# Reshaping a minibinder against ferredoxin

The target is a ferredoxin from the FCB group, a member of a family of iron–sulfur electron carriers.

Target sequence: MPIKVTHLREKCIGCGSCAETDPNHWTMSSKDGKAILKKSQKKGKYFIRKIDEIFLEDTKQAAELCPVNIIEVHDHSVKKKALCEQLPE

Starting design, a 78-residue minibinder: GPPLVTDEDVEELYRVVEELDPNEPDGIRARKMLDILRRNVRSKSAERRRRANFFFRNVVPELEKIFGRPIVPKWLQQ

Modelled complex:
């Protein structure tokens, strides 16, 4: 089950911690010094990507290291049958 | 280009944040930013050292939000 990662890039201060700890999913822009969530889609202010759940710990670590707390990880790796959120199918 | 940010620049910022309670959220966040900045300044990677200038300039406004006032020492202004 993929995890969902969101990034409020406009608030990024360019510390580089996410790209250092999780280089498979993050890189730093040479144009504005802010982090890029690789292969993400912009939706409003947020950049959003679904990532394989095997990378959950790497992704959580990147989010924890962000000093402005603009990386969110929506963890579905513990599959709860009580997960009531129904997506249109 | 402009001179790279130095260890001394970062140490001055540590002195600025000394008054913040290290167990309160604002104090924890301020020190976290400075720890990361210091690591970038000390990196063997020239790319990370150059990026430290961008990061340093963004740390100052974040600290000013925490303090509610200007905090940039004169020698750090560029």
């Amino acid at each position: 089950m993929p995890i969902k990662v969101t990034h409020l890039r406009e608030k990024c201060i360019g510390c580089g911690s996410c790209a250092e700890t999780d280089p498979n999913h993050w890189t730093m822009s040479s144009k504005d010094g802010k982090a890029i969530l690789k292969k993400s889609q912009k939706k409003g202010k947020y950049f959003i990507r679904k990532i394989d759940e095997i990378f959950l710990e790497d992704t959580k670590q990147a989010a924890e290291l962000c000093p402005v707390n603009i990386i969110e990880v929506h963890d579905h790796s513990v599959k709860k049958k009580a997960l009531c959120e129904q997506l249109p199918e | 280009g402009p001179p790279l940010v130095t260890d001394e620049d970062v140490e001055e910022l540590y002195r600025v944040v000394e008054e913040l309670d290290p167990n309160e959220p604002d104090g924890i966040r301020a020190r976290k930013m400075l720890d990361i900045l210091r690591r970038n300044v000390r990196s063997k990677s020239a790319e990370r050292r150059r990026r430290a200038n961008f990061f340093f300039r963004n740390v100052v406004p974040e600290l000013e939000k925490i303090f509610g006032r200007p905090i940039v020492p004169k020698w750090l202004q560029q």

The structures and the effects of every change come from computation, with no experiment behind them.

The starting design meets the target with its second and third helices. On helix 2, Lys32, Met33 and Ile36 gather around target Pro67, while Asn40 hydrogen-bonds to the backbone of target Cys15. On helix 3, Phe55 covers the target's Ile13–Gly14–Cys15 loop, and Asn58 also touches that isoleucine. Nearby, Phe54 rests on target Gly33, Arg51 lies against target Met28, and Arg48 forms a salt bridge with target Glu20.

Each trial alters the binder and is compared with the working design, the best one found so far.

## Trial 1: Phe55Met + Trp75Arg

Owing to Phe55Met + Trp75Arg, the complex is predicted to strengthen. Methionine covers the same target residues as phenylalanine, Ile13 to Cys15, and its flexibility may suit this loop. Binder Arg51 takes up a backbone hydrogen bond to target Cys15, while Asn40 loses its own. Position 75 makes no lasting contact either way, though its contribution cannot be separated. Both changes enter the working design.

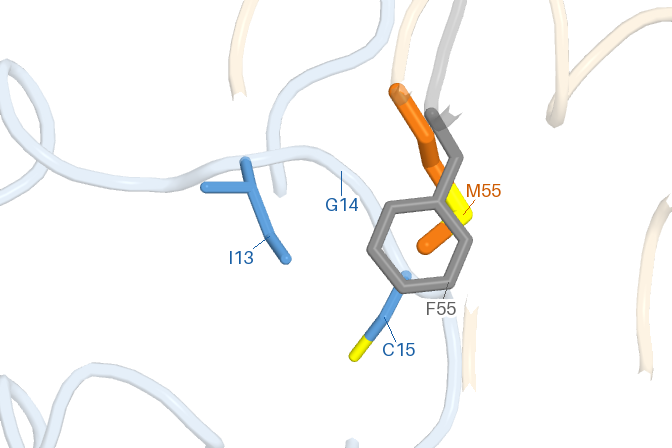
Phe55Met beside target Ile13, Gly14 and Cys15, with the old side chain gray, the new one orange and target residues blue. The close-ups each come from a single predicted structure, whose polar contacts are dashed; the description keeps to bonds found in a majority of the models.

## Trial 2: Ile36Phe + Glu62Val

The Ile36Phe + Glu62Val variant's affinity is estimated to be lower than the working design's. Ile36 had fitted against target Cys15 and Pro67, and Glu62 had grazed target Lys11 and Ile13. The variant has no reliable placement, so ring crowding and the lost charge are both only possible causes.

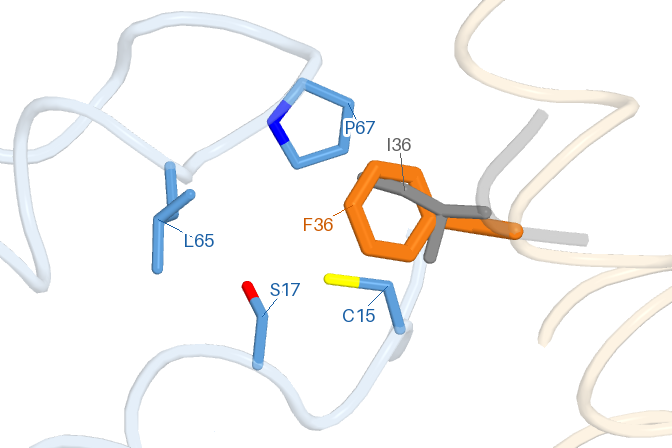
Ile36Phe with target Cys15, Ser17, Leu65 and Pro67.

## Trial 3: Lys32Glu + Glu62Lys

For Lys32Glu + Glu62Lys, the computed outcome is strongly negative for binding, and the binder's position becomes uncertain. Both changes reverse a charge. Glu32 replaces a lysine lying on target Pro67, near the acidic target Glu64, while Lys62 comes near target Lys11. Either could introduce repulsion.

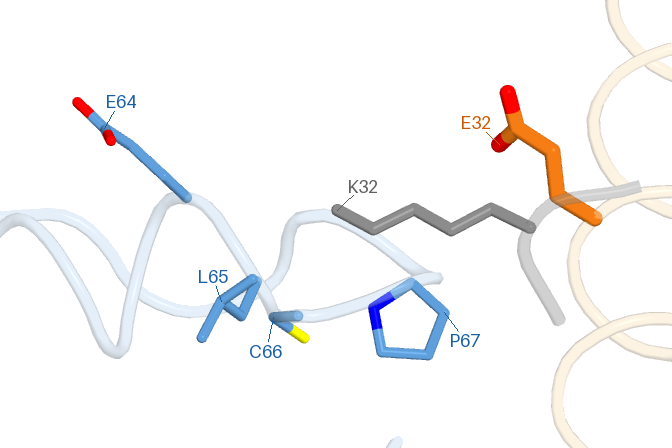
Lys32Glu with target Glu64, Leu65, Cys66 and Pro67.

## Trial 4: Met33Phe + Arg51Phe

With Met33Phe + Arg51Phe, the modelled complex weakens greatly and has no dependable arrangement. Met33 had nestled against target Ile13 and Val68. Arg51 had lain along target Gly14 to Gly16, bonding to the loop backbone and pairing with target Glu20. Phenylalanine can supply neither polar interaction, and either ring may fit poorly.

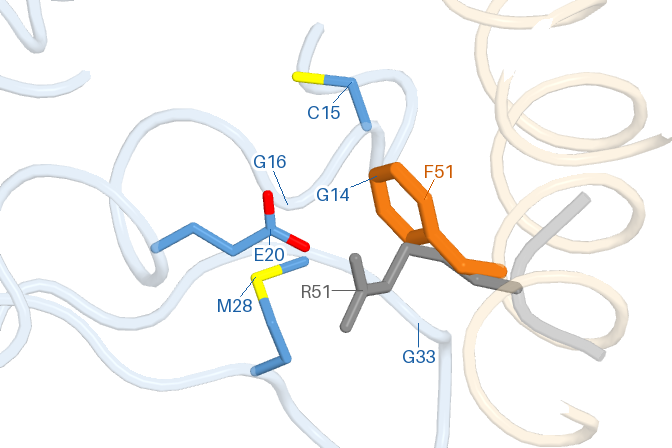
Arg51Phe, superimposed on the earlier design's pose, with target Gly14 to Gly16, Glu20, Met28 and Gly33.

## Trial 5: Asn58Gln + Glu62Lys

The affinity of Asn58Gln + Glu62Lys is estimated to fall far below the working design's, with no trustworthy pose. Asn58 had hydrogen-bonded to the backbone of target Ile13 and touched target Lys34. Glutamine's extra carbon may misplace the amide, but the charge reversal near target Lys11 could also be responsible.

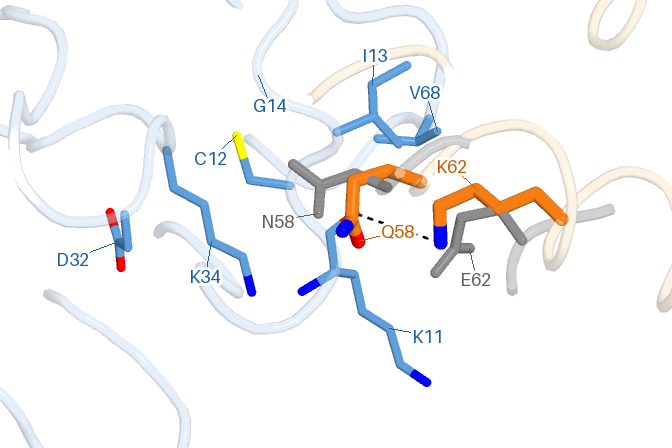
Asn58Gln + Glu62Lys with target Lys11, Ile13, Asp32 and Lys34.

## Trial 6: Arg29Met

The computed effect of Arg29Met on binding is strongly positive. Arginine only brushed target Val68, whereas methionine settles against it, and binder Phe54 gains contact with target Lys31. An uncharged, greasy side chain is plausibly a better neighbor for valine in this design. Met29 is carried forward.

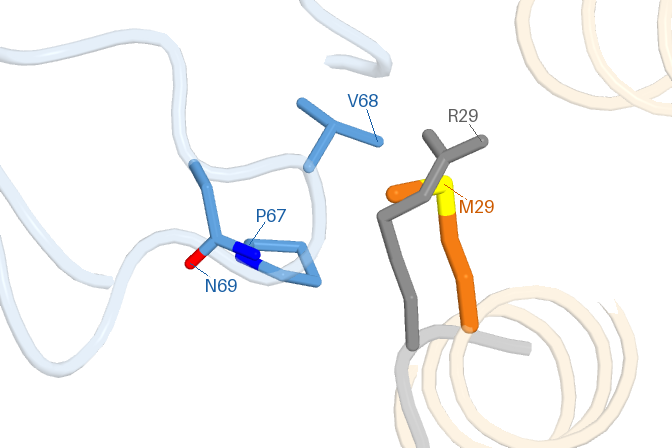
Arg29Met with target Pro67, Val68 and Asn69.

## Trial 7: Lys32Asn + Glu62Arg

Lys32Asn + Glu62Arg is predicted to weaken the complex sharply, leaving its geometry unresolved. In the working design, Glu62 now forms a salt bridge with target Lys11, which arginine cannot preserve. Asparagine also shortens the side chain that had reached target Pro67, so the cause remains ambiguous.

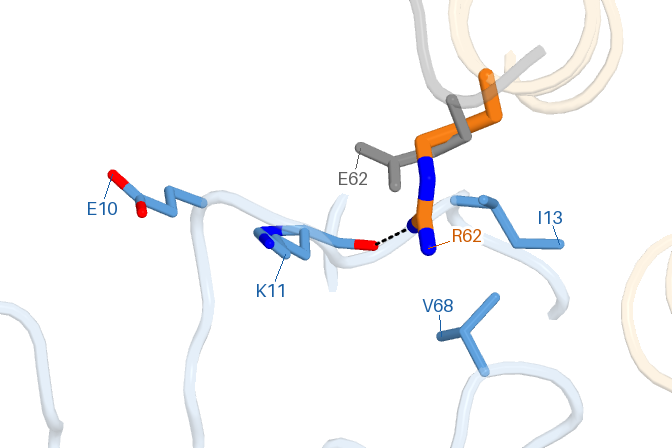
Glu62Arg with target Glu10, Lys11, Ile13 and Val68.

## Trial 8: Ile36Thr + Asn40His

The Ile36Thr + Asn40His variant is expected to have higher affinity than the working design. Thr36 keeps isoleucine's contact with target Pro67 and adds target Cys15. Asn40 had scarcely reached that cysteine, but His40 presses against it and hydrogen-bonds to its backbone, while binder Arg51 gives up its bond there. The pair seems to fit this loop more closely, and both changes are kept.

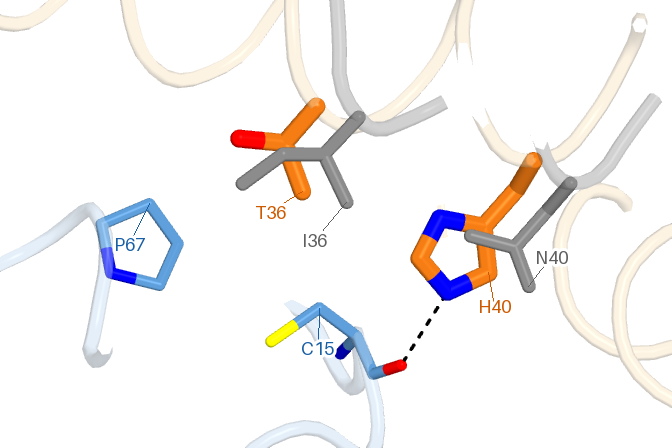
Ile36Thr + Asn40His with target Cys15 and Pro67.

## Trial 9: Lys32Arg

For Lys32Arg, computed binding is essentially flat. Arginine retains the contact with target Pro67 and adds hydrogen bonds to target Asn69 and the backbone of target Cys66 and Pro67. Such bonds may only repay the cost of displacing water. Lys32 stays.

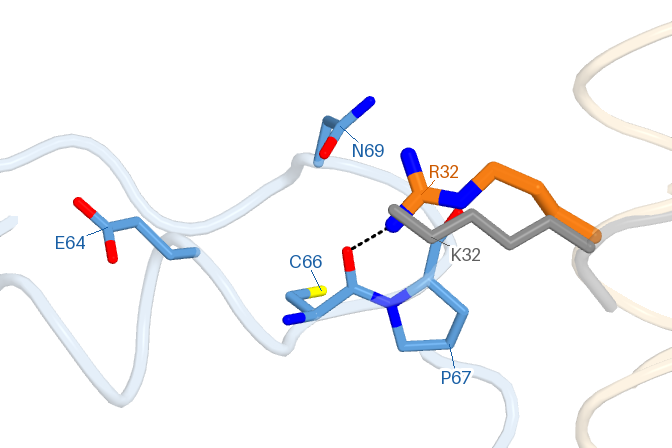
Lys32Arg with target Glu64, Cys66, Pro67 and Asn69.

## Trial 10: His40Arg + Asn58Arg

Owing to His40Arg + Asn58Arg, the modelled complex weakens substantially. Arg40 keeps the backbone bond to target Cys15 and adds one to target Ser17, but loses histidine's close packing. Arg58 retains asparagine's backbone bond to target Asp32, drops the one to target Ile13, and brings positive charge beside target Lys34. Binder Val59 and Glu62 lose their contacts too, suggesting a wider disturbance of helix 3.

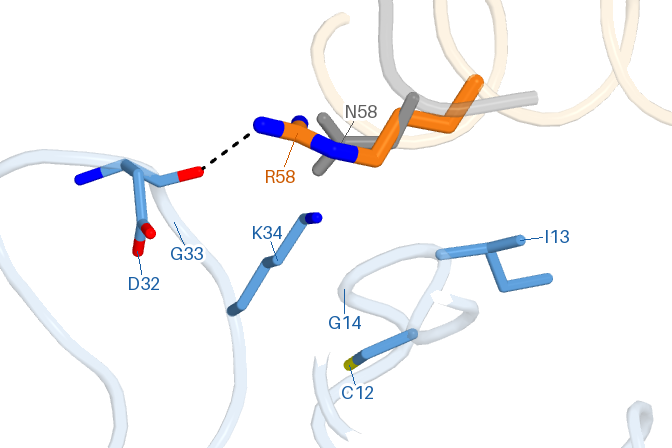
Asn58Arg with target Ile13, Asp32, Gly33 and Lys34.

## Trial 11: Thr36Arg

The Thr36Arg variant's estimated affinity is close to the working design's. Arginine still touches target Cys15 and Pro67, and extends to hydrogen-bond with target Ser17 and the backbone of target Leu65. There appears to be room for a long, flexible side chain, but without a clear gain Thr36 remains.

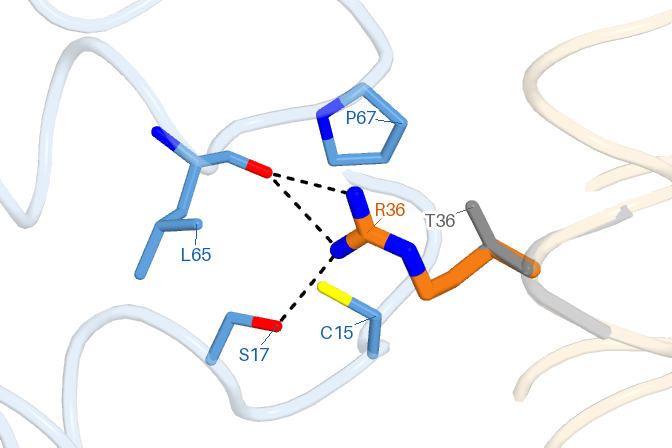
Thr36Arg with target Cys15, Ser17, Leu65 and Pro67.

## Trial 12: His40Asn + Met55Gln

His40Asn + Met55Gln comes out neutral for predicted binding. Asn40 preserves the backbone bond to target Cys15 with less packing. Gln55 covers target Gly14 and Cys15 but releases target Ile13, and binder Glu62 loses its salt bridge. These losses do not explain the level result, and the pair is not adopted.

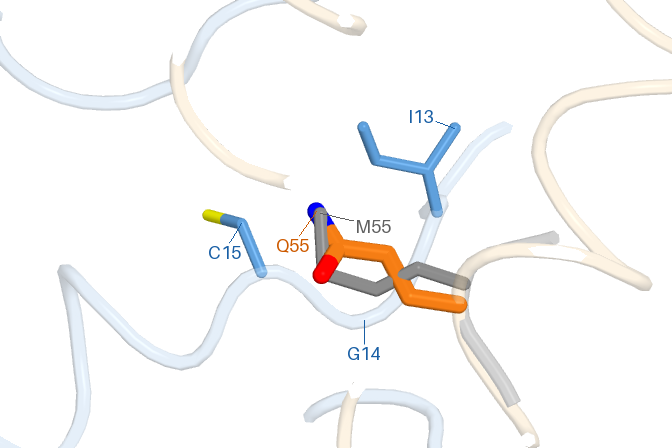
Met55Gln with target Ile13, Gly14 and Cys15.

## Trial 13: Met29Arg

With Met29Arg, the complex is predicted to hold about as well as before. The restored arginine gives up packing on target Val68 and sits near the like-charged target Lys11. Given the large effect in trial 6, the contacts do not account for this. Methionine's advantage may depend on its surroundings, which now include Thr36 and His40. Met29 is retained.

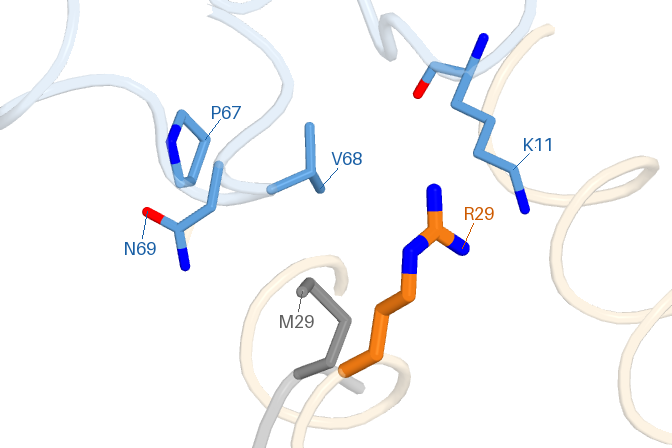
Met29Arg with target Lys11, Pro67, Val68 and Asn69.

## Trial 14: Met29Ala + Met55Phe

The affinity of Met29Ala + Met55Phe is estimated to be much lower than the working design's, and no convincing pose emerges. Alanine is probably too short to reach target Val68, while phenylalanine returns a rigid ring to the target's Ile13–Cys15 loop. Since position 29 has just tolerated arginine, suspicion leans toward Phe55, but neither change is isolated.

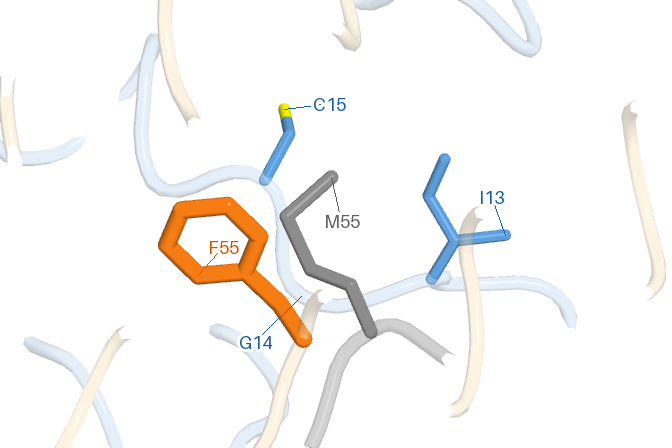
Met55Phe with target Ile13, Gly14 and Cys15.

## Trial 15: Met33Thr + Phe54Glu

The computed outcome of Met33Thr + Phe54Glu is heavily unfavorable for binding. Thr33 only skims target Ile13 and Val68, where methionine had packed. Glu54 largely abandons the target's Lys31–Asp32–Gly33 stretch, which the ring had covered. Replacing these nonpolar side chains with smaller polar ones probably leaves too little surface buried.

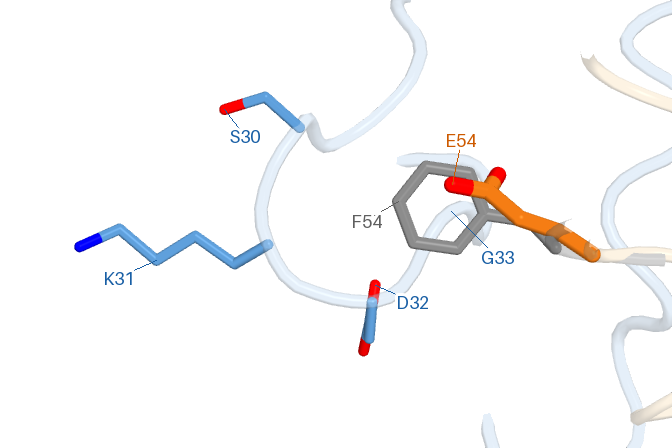
Phe54Glu with target Ser30, Lys31, Asp32 and Gly33.

## Trial 16: Arg51Lys + Glu62Lys

Arg51Lys + Glu62Lys is predicted to weaken the complex severely, and the binder cannot be placed with confidence. Lysine keeps the charge at position 51 but lacks the flat guanidinium group of the arginine that lay against target Gly14, Cys15 and Met28. Lys62 again replaces attraction to target Lys11 with likely repulsion, so Arg51Lys cannot be judged separately.

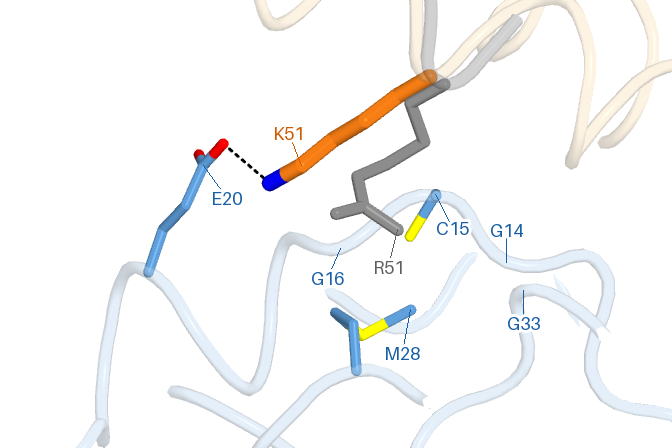
Arg51Lys with target Gly14 to Gly16, Glu20, Met28 and Gly33.

## Trial 17: Arg48Met + Met55Phe

The Arg48Met + Met55Phe variant is expected to bind far more weakly than the working design, and its pose is indeterminate. Met48 cannot form arginine's salt bridge with target Glu20. Phe55 again replaces methionine on the target's Ile13–Cys15 loop. The starting design accommodated that ring, so any penalty may depend on the other changes.

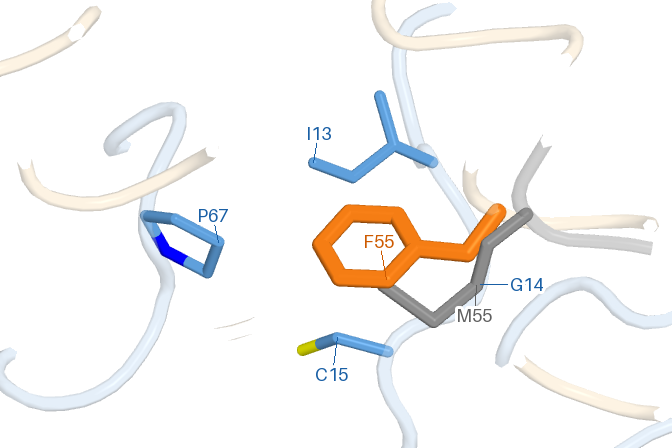
Met55Phe with target Ile13, Gly14, Cys15 and Pro67.

## Trial 18: Phe54Arg + Met55Arg

For Phe54Arg + Met55Arg, computed binding drops steeply, with no settled arrangement. Phe54 had covered target Lys31 to Gly33, and Met55 target Ile13 to Cys15. Burying adjacent positive charges in their place is probably costly, especially with target lysines nearby.

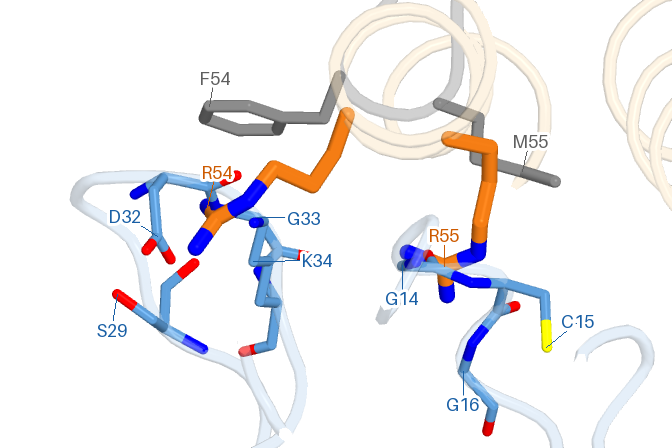
Phe54Arg + Met55Arg, superimposed on the earlier design's pose, with target Gly14 to Gly16 and Asp32 to Lys34.

## Trial 19: Lys32Phe

Owing to Lys32Phe, the modelled complex weakens. The ring rests on target Pro67 just as lysine did, so the contacts offer no direct explanation. Since arginine was tolerated, this position may prefer a flexible, positively charged side chain near target Glu64. Lys32 stays.

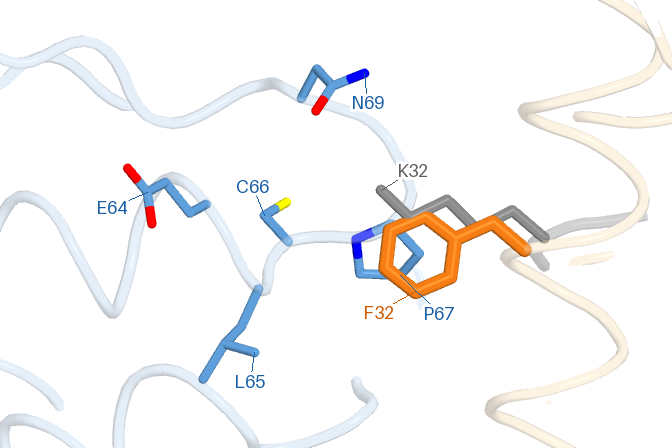
Lys32Phe with target Glu64, Leu65, Cys66, Pro67 and Asn69.

## What this target wants from a binder

The best design comes from trial 8 and carries Arg29Met + Ile36Thr + Asn40His + Phe55Met + Trp75Arg. Its interface is modelled with confidence, and it is predicted to bind far better than the starting design.

Final design: GPPLVTDEDVEELYRVVEELDPNEPDGIMARKMLDTLRRHVRSKSAERRRRANFMFRNVVPELEKIFGRPIVPKRLQQ

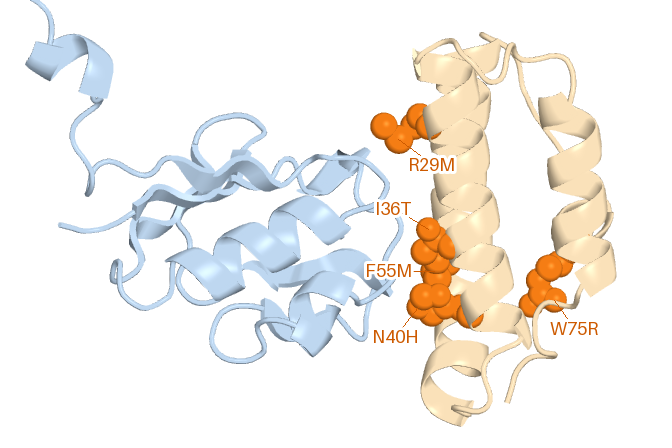
The final complex, with the target pale blue, the binder pale orange and side chains that differ from the start as orange spheres.

The predictions favor a binder that covers the target's Ile13–Cys15 loop and Pro67–Val68 patch with mostly uncharged side chains. Flexible methionines suit binder positions 33 and 55, and also 29, where the benefit depends on context. Phe54 provides a broad face for target Lys31 to Gly33, Arg51 lies against target Gly14, Cys15 and Met28, and Val59 adds contact with target Ile13.

Around this core, the models favor Asn58 and histidine or asparagine at position 40 for bonding to exposed target backbone. Position 36 accepts threonine or arginine, and position 32 lysine or arginine. At the edges, binder Arg48 pairs with target Glu20, and binder Glu62 with target Lys11.

The predictions argue against positive charge at binder positions 58 and 62, charged replacements at 54 and 55, and aromatic rings at 32, 33, 36, 51 and 55. Of these warnings, only the ring at 32 was tested alone, so the others are less certain. Extra hydrogen bonds at 32 or 36 bring no computed gain, and the models favor preserving close packing and matched charges over adding more.